User: How does a nanobody grip a site where greasy side chains sit among acids and lysines? The target is a DUF5615 domain-containing protein from Cytophagales.

Target sequence: MKFIVDECTGPRVADWLIEKGFDVFSVFRQGRGMKDIQILQKATEEQRIIITNDRDFGELIFKTGLPHKGVIFMRLKDETSGNKVEILSRFFETNIDLINNVNFIVVTEESIRVRMIRKV

Starting nanobody: EVQLLESGGGEVQPGGSLRLSCAASGFTFSSYVMSWYRQAPGKQREWVSTIDNSGLTLYAESVKGRFTISRDNAKNTLYLQMSSLRAEDTAVYYCAKINDVRSSGRRLTISWGQGTLVTVKP

Folding the sequences together gives this model.
Amino acid sequence: MKFIVDECTGPRVADWLIEKGFDVFSVFRQGRGMKDIQILQKATEEQRIIITNDRDFGELIFKTGLPHKGVIFMRLKDETSGNKVEILSRFFETNIDLINNVNFIVVTEESIRVRMIRKV
Amino acid sequence: EVQLLESGGGEVQPGGSLRLSCAASGFTFSSYVMSWYRQAPGKQREWVSTIDNSGLTLYAESVKGRFTISRDNAKNTLYLQMSSLRAEDTAVYYCAKINDVRSSGRRLTISWGQGTLVTVKP
Repeated sequence: MKFIVDECTGPRVADWLIEKGFDVFSVFRQGRGMKDIQILQKATEEQRIIITNDRDFGELIFKTGLPHKGVIFMRLKDETSGNKVEILSRFFETNIDLINNVNFIVVTEESIRVRMIRKV
Repeated sequence: EVQLLESGGGEVQPGGSLRLSCAASGFTFSSYVMSWYRQAPGKQREWVSTIDNSGLTLYAESVKGRFTISRDNAKNTLYLQMSSLRAEDTAVYYCAKINDVRSSGRRLTISWGQGTLVTVKP
């Protein structure tokens, strides 16, 4: 599996994914200042799952019907990098099939939701 | 008040070309992501192409290489140049303003034009 980690989600999440053996593009480390459209284009072209906690970006993808190859949208109360990694670690342990199936997934401290394709 | 007015639709033979325009008013056009969508008879509205405020573009795979989105910020106008038209391109085409939401908590919404009909004759 390949990932792209949004700039504001940050490098610790990207580093954790690399440590787990994944192919990761870190926007913070490798693509500072990339715009949302550029991130979407790269993710689609390179078959990367997007990881973001940016509400504007998550809503752009979901509400406009733009194509993607999977999205993990973190909506966390505690946005520290430690909590991001902890929540993702628990999600990956039990939900790898959801990640593999090109889904739009909303992850909170309390829940995991697959969002159905929005009619526009 | 936001207004989006599409024009340039019509009937065309397969392989033909059309240029759609969308005249925008009631907002700072250059600041917003703009898109084209289409709805074929009996189908859900689907995304066609997007252009952001810096001019970066995205295309649906079904139109890539045949359609070109562009914008003229001085004229507050969005364009879709369509070429190599096929029967499956028959649809009502909609101009869309993507209403950006900031960390202020407002949700992202889409403002729609009335649509312009494109018919590619068999």

Model: It has to cover nonpolar surface on helices and loops while leaving charged groups with water or a partner. All structures and outcomes here come from computed predictions, not from measurements.

User: Is the variant with Asp100→Gly, Val101→Thr and Arg106→Lys a poorer binder than the start?

Model: No, it is predicted to bind better, and it becomes the working design. All three substitutions lie in the binder's CDR3 loop. Asp100 sits near target Asp56, so glycine plausibly relieves repulsion between acids, though no substitution is tested alone. Thr101 only grazes target Asp56, where valine packs, and position 106 trades a faint contact with target Glu59 for one with Asp56. Binder Trp112 loses contact with target Val120.

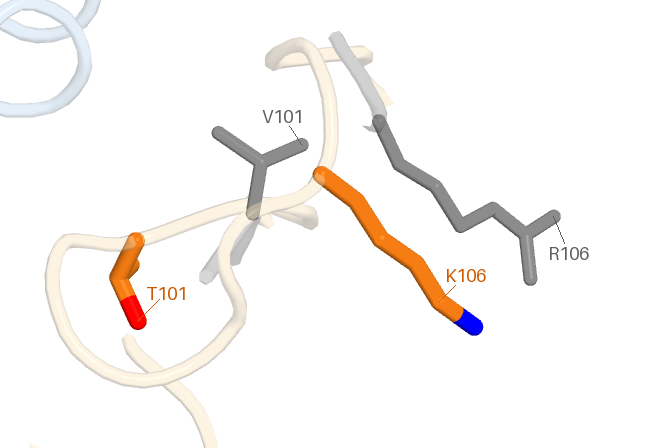
Val101→Thr and Arg106→Lys, with the old binder laid onto the new pose, show old side chains in gray and new in orange, while target residues, blue elsewhere, are too distant to draw. Here and below, any dashes link polar atoms that lie close in one sampled model; the description keeps to bonds found in a majority of the models.

User: Do Ser54→Arg, Gly100→Ala and Gly105→Tyr make this a better or a worse binder?

Model: A far worse one, by prediction. In the working design, CDR2's Ser54 rests against target Lys35, and both CDR3 glycines skim target Asp56. The variant cannot be placed reliably. Arginine beside a lysine, or lost glycine flexibility, might be responsible.

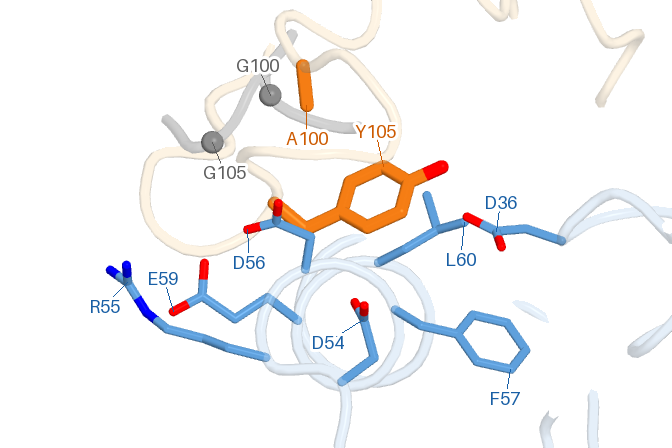
Gly105→Tyr and Gly100→Ala are laid onto the earlier pose, near target Asp54, Arg55, Asp56 and Glu59.

User: Does Asp52→Ser sacrifice binding strength?

Model: Yes, predicted strength falls sharply. Either side chain at this CDR2 position lies against target Ile37. Elsewhere, binder Leu108 loses its backbone hydrogen bond to target Glu59, and binder Leu58 leaves target Leu40. In exchange, binder Val33 meets target Ile37 and binder Thr57 gains a backbone hydrogen bond to target Gln41. These mixed changes do not explain so large a loss.

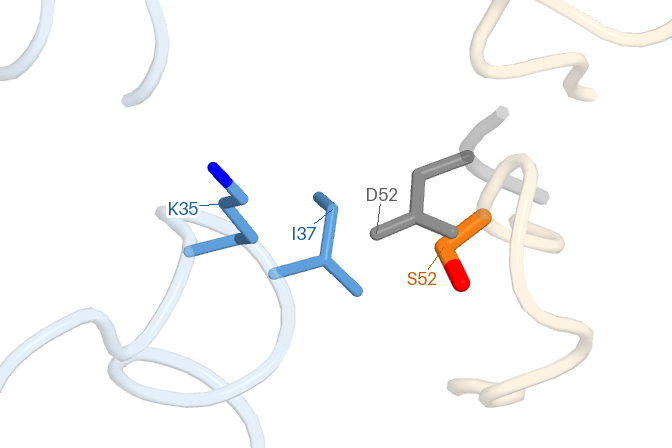
Asp52→Ser is shown beside target Lys35 and Ile37.

User: Is the variant combining Asp52→Ser, Asn53→Ser and Leu58→Val a poorer binder than the working design?

Model: Yes, it is modelled as much poorer, with no dependable binding geometry. Within CDR2, Asn53 has no steady contact to lose, whereas Leu58 covers target Ile37, Leu40 and Gln41, which shorter valine may not reach. Since Asp52→Ser is damaging alone, valine's share is unknown.

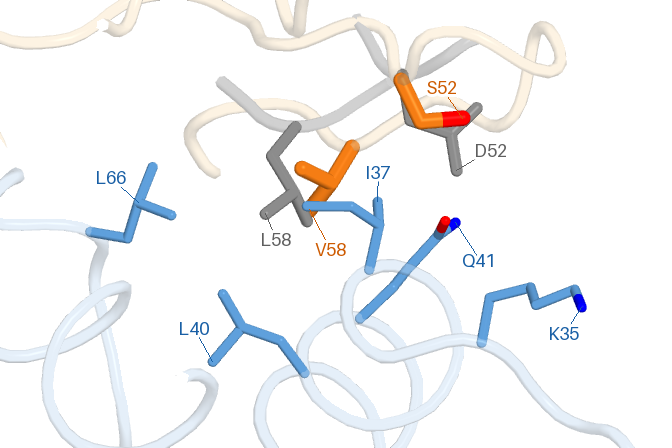
Leu58→Val and Asp52→Ser appear with target Lys35, Ile37, Leu40, Gln41 and Leu66.

User: Is the binder better or worse with Thr101→Ser, Arg102→Tyr and Gly105→Arg?

Model: It is expected to be far worse. Arg102 in CDR3 forms salt bridges with target Asp6, Asp36 and Asp54 and leans on target Phe57. Neutral tyrosine merely lies against target Asp56. Binder Ser101 gains a hydrogen bond to that aspartate, but Arg105 finds no steady partner. The likely lesson is that a positive charge helps only where it reaches the acids.

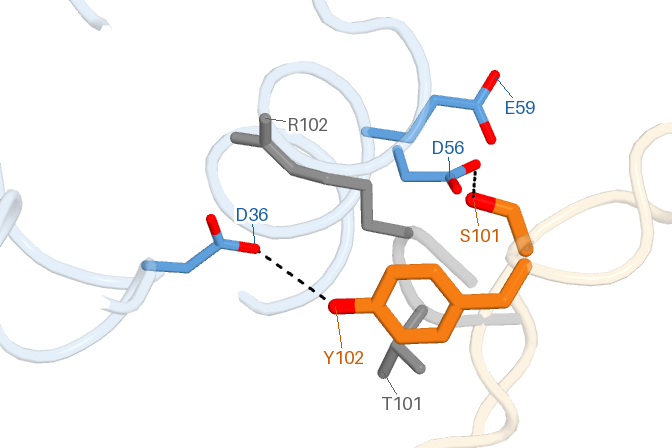
Arg102→Tyr and Thr101→Ser are shown with target Asp36, Asp56 and Glu59, the old binder laid onto the new pose.

User: Do Asp52→Asn, Ser54→Gly and Arg107→Lys cost binding strength?

Model: Yes, the computed loss is large, and the variant's placement is uncertain. Beforehand, binder Asp52 and Ser54 touch target Ile37 and Lys35 respectively, and CDR3's Arg107 sits near the like charge of target Lys63. Lysine keeps that positive charge, while asparagine removes the negative one at 52. This round cannot separate the effects.

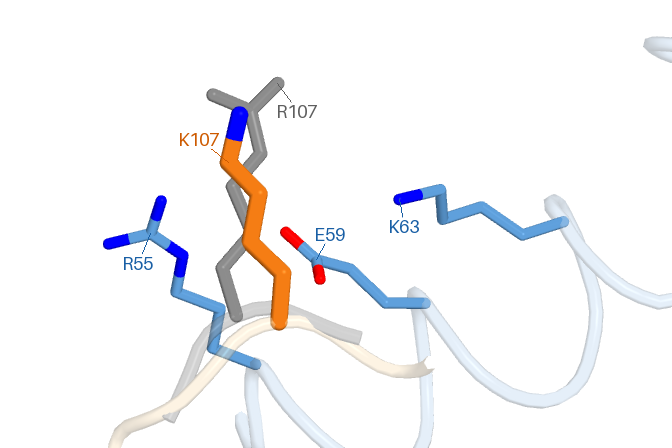
Arg107→Lys is drawn with target Arg55, Glu59 and Lys63.

User: Is the Leu58→Asn variant a poorer binder?

Model: Yes, far poorer in the prediction, which settles on no convincing complex. The binder's leucine lies across target Ile37, Leu40 and Gln41. Asparagine is similar in size but polar, so this spot probably needs a hydrocarbon side chain, which is easier to bury away from water.

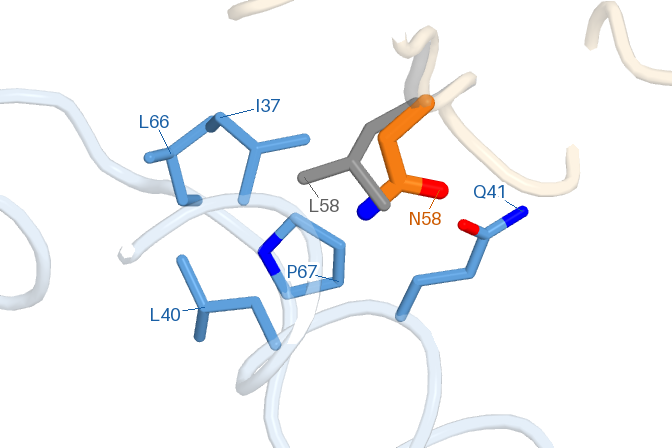
Leu58→Asn is laid onto the earlier pose, among target Ile37, Leu40, Gln41, Leu66 and Pro67.

User: Do Thr50→Ser, Ser54→Ala and Thr57→Ser give a better or a worse binder?

Model: A much worse one, as modelled. These CDR2 trims preserve the light contacts of position 50 with target Ile37 and Leu66, and of position 57 with target Ile37 and Gln41. Ala54 loses serine's contact with target Lys35. That may contribute, but hardly accounts for the size of the drop.

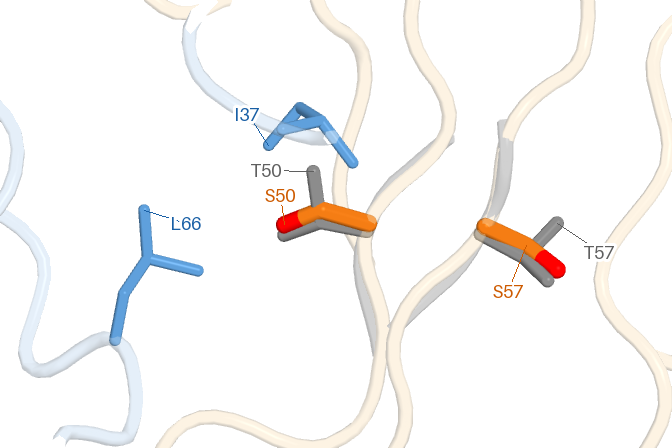
Thr50→Ser and Thr57→Ser appear near target Ile37 and Leu66.

User: Do Val33→Met, Leu56→Ile and Gly100→Leu sacrifice strength?

Model: No, predicted strength improves, and all three join the working design. In CDR1, Val33 has no steady contact, while the longer methionine reaches target Ile37 and Leu60. In CDR2, Ile56 keeps leucine's contacts with target Ile37 and Gln38 and adds Lys35. Binder Leu100 presses against target Asp56, which glycine only brushes, without bringing back a negative charge. The added packing plausibly outweighs binder Leu58 leaving target Leu40, though the credit belongs to the set.

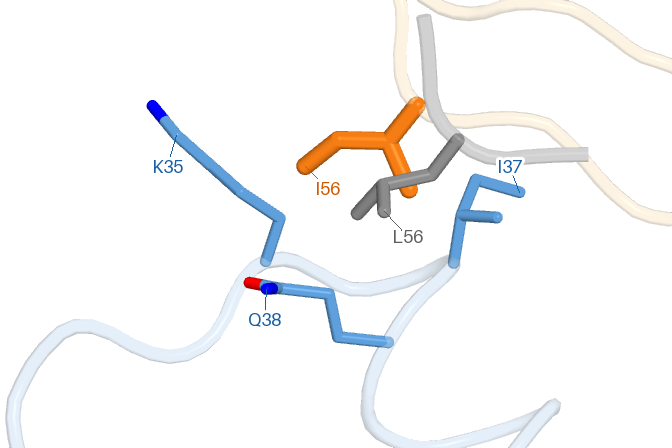
Leu56→Ile is shown against target Lys35, Ile37 and Gln38.

User: Is the variant with Leu100→Phe, Ser104→Tyr and Ile110→Val poorer than this working design?

Model: Yes, it is predicted to bind far more poorly. Neither CDR3 ring finds a new partner: Phe100 meets target Asp56 as leucine does, and position 104 still has no steady contact. Val110 loses isoleucine's hold on target Thr64. Binder Leu108 also loses its packing and backbone hydrogen bond with target Glu59, and binder Tyr37 parts from target Val120. Shortening residue 110 may loosen this whole area.

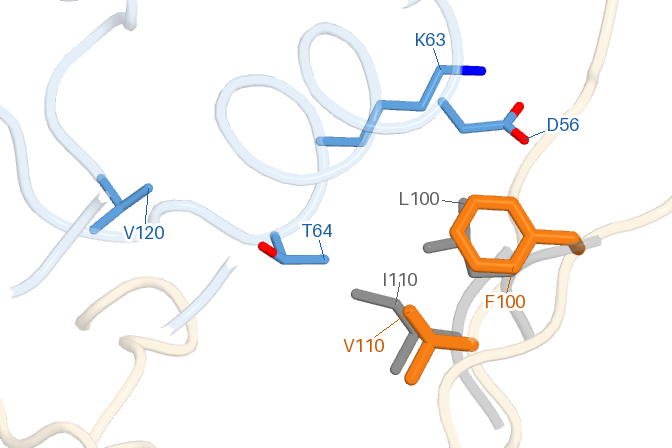
Leu100→Phe and Ile110→Val are drawn with target Asp56, Lys63, Thr64 and Val120.

User: Do Thr101→Leu, Arg102→Asp and Lys106→Arg turn it into a better or a worse binder?

Model: A far worse one, by computation. Binder positions 101 and 106 keep their glancing contacts with target Asp56 and Glu59 respectively. The clear change is at 102, where the salt bridge to target Asp54 disappears and aspartate finds no partner. Reversing the charge beside an acidic patch is the probable cause.

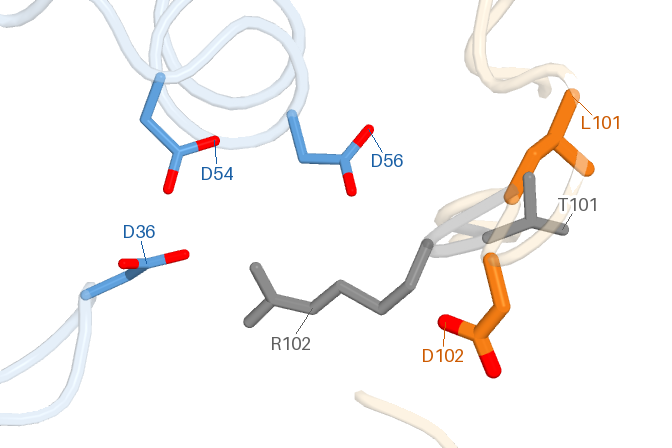
Arg102→Asp and Thr101→Leu appear with target Asp36, Asp54 and Asp56.

User: Is strength sacrificed with Leu58→Ala, Arg102→Asp and Lys106→Arg?

Model: Yes, the expected loss is severe, and no trustworthy pose emerges. Binder Leu58 now rests on target Gln41 and Pro67, and alanine removes most of that side chain. This may compound the charge reversal at 102, while Lys106 has only a faint contact with target Glu59 at stake.

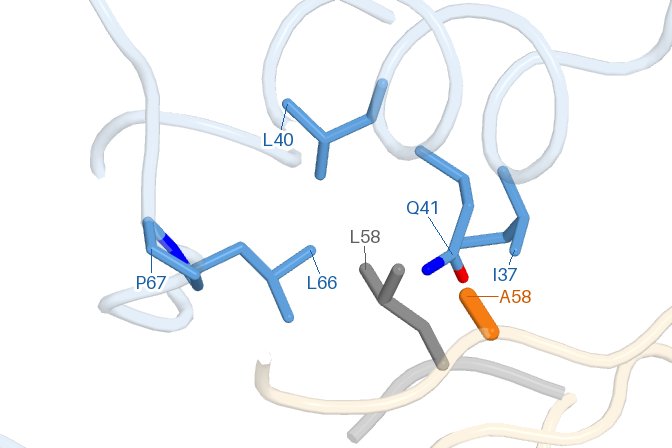
Leu58→Ala is shown among target Ile37, Leu40, Gln41, Leu66 and Pro67.

User: Is the Thr101→Val variant a poorer binder?

Model: No, it is predicted to bind better, so the starting valine returns to the working design. Both side chains only skim target Asp56, but binder Arg102 gains a salt bridge to target Asp36, and binder Ser103 a backbone hydrogen bond to target Asp56. Swapping a hydroxyl for a methyl seems to help indirectly, by changing how the loop sits.

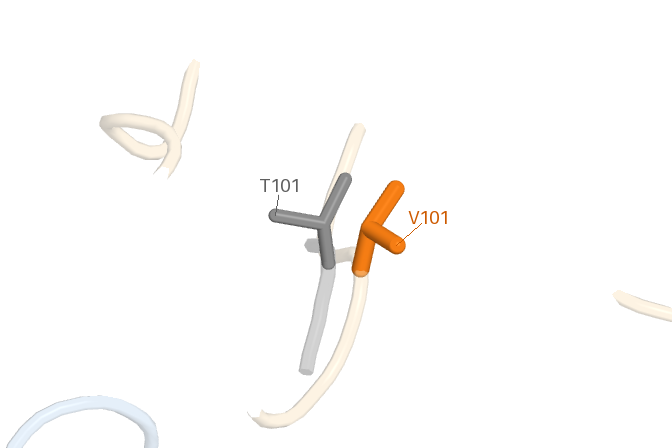
Thr101→Val is shown with no target residue close enough to draw.

User: Do Ser54→Tyr, Lys106→His and Ile110→Trp leave the binder better or worse?

Model: Far worse in the prediction, despite new contacts. Tyr54 lies more fully against target Lys35. His106 leaves the edge of target Glu59 to meet Arg55 and hydrogen-bond to Asp56, and Trp110 covers target Lys63 as well as Thr64. However, binder Ile98 loses target Thr64, and the bonds just gained by binder Arg102 and Ser103 vanish. The added bulk may push CDR3 out of a more useful arrangement.

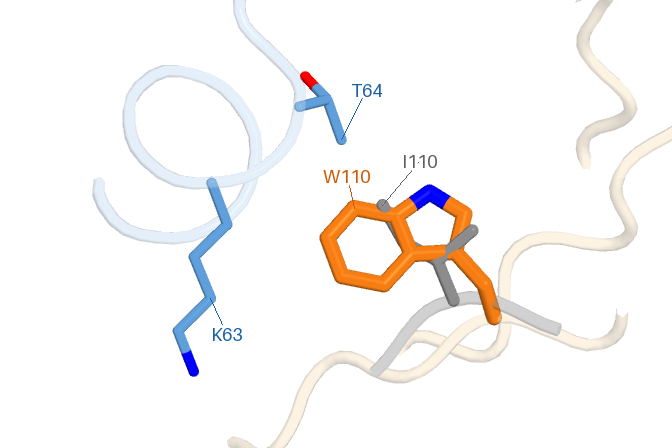
Ile110→Trp is drawn beside target Lys63 and Thr64.

User: Does Ile110→Asp give up binding strength?

Model: Yes, modelled strength drops steeply, and the binder has no reliable placement. Isoleucine offers a nonpolar surface to target Thr64. Aspartate is shorter and charged, and burying it there would probably be costly.

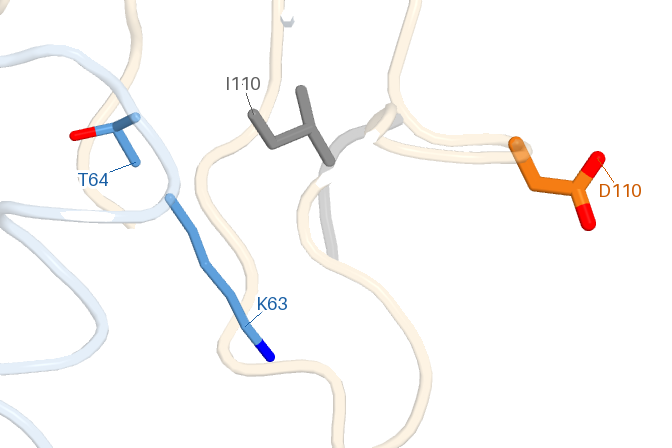
Ile110→Asp is laid onto the earlier pose beside target Lys63 and Thr64.

User: Is the Asp52→Lys variant a poorer binder than the working design?

Model: Yes, it is predicted to be far poorer, with no well-defined complex. The binder's aspartate sits against target Ile37, near target Lys35. Serine and asparagine here also appear in much weaker variants, so the negative charge may matter, although no salt bridge is seen to support this.

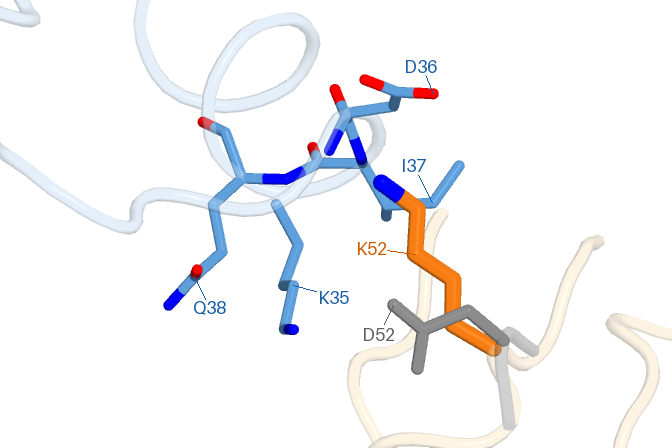
Asp52→Lys is laid onto the earlier pose, near target Lys35, Asp36, Ile37 and Gln38.

User: Which design is best overall?

Model: The working design from round thirteen, which differs from the start by Val33→Met, Leu56→Ile, Asp100→Leu and Arg106→Lys. It is predicted to bind far better than the start, with a confidently modelled interface.

Final sequence: EVQLLESGGGEVQPGGSLRLSCAASGFTFSSYMMSWYRQAPGKQREWVSTIDNSGITLYAESVKGRFTISRDNAKNTLYLQMSSLRAEDTAVYYCAKINLVRSSGKRLTISWGQGTLVTVKP

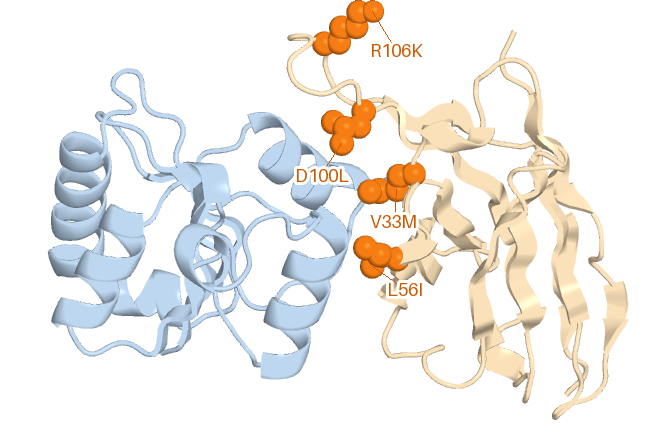
The whole final complex shows the target in pale blue and the binder in pale orange, with side chains that differ from the start as orange spheres.

User: What does this target want from a binder?

Model: The predictions favor nonpolar side chains of moderate size: binder Met33 and Ile56 around target Ile37, Leu58 on target Gln41 and Pro67, Leu108 along target Glu59, Leu60 and Lys63, and Ile98 and Ile110 on target Thr64. The framework adds contacts that no round tests, including Tyr37's hydrogen bond to the backbone of target Thr64 and Trp47 on target Leu66 and Pro67.

At the acidic patch, they favor binder Arg102 reaching target Asp36 and Asp54, with valine at 101 and an uncharged residue such as leucine at 100. They argue against replacing binder Asp52, putting acids at 100 or 102, making 58 or 110 smaller or polar, and adding bulk at the expense of existing CDR3 contacts.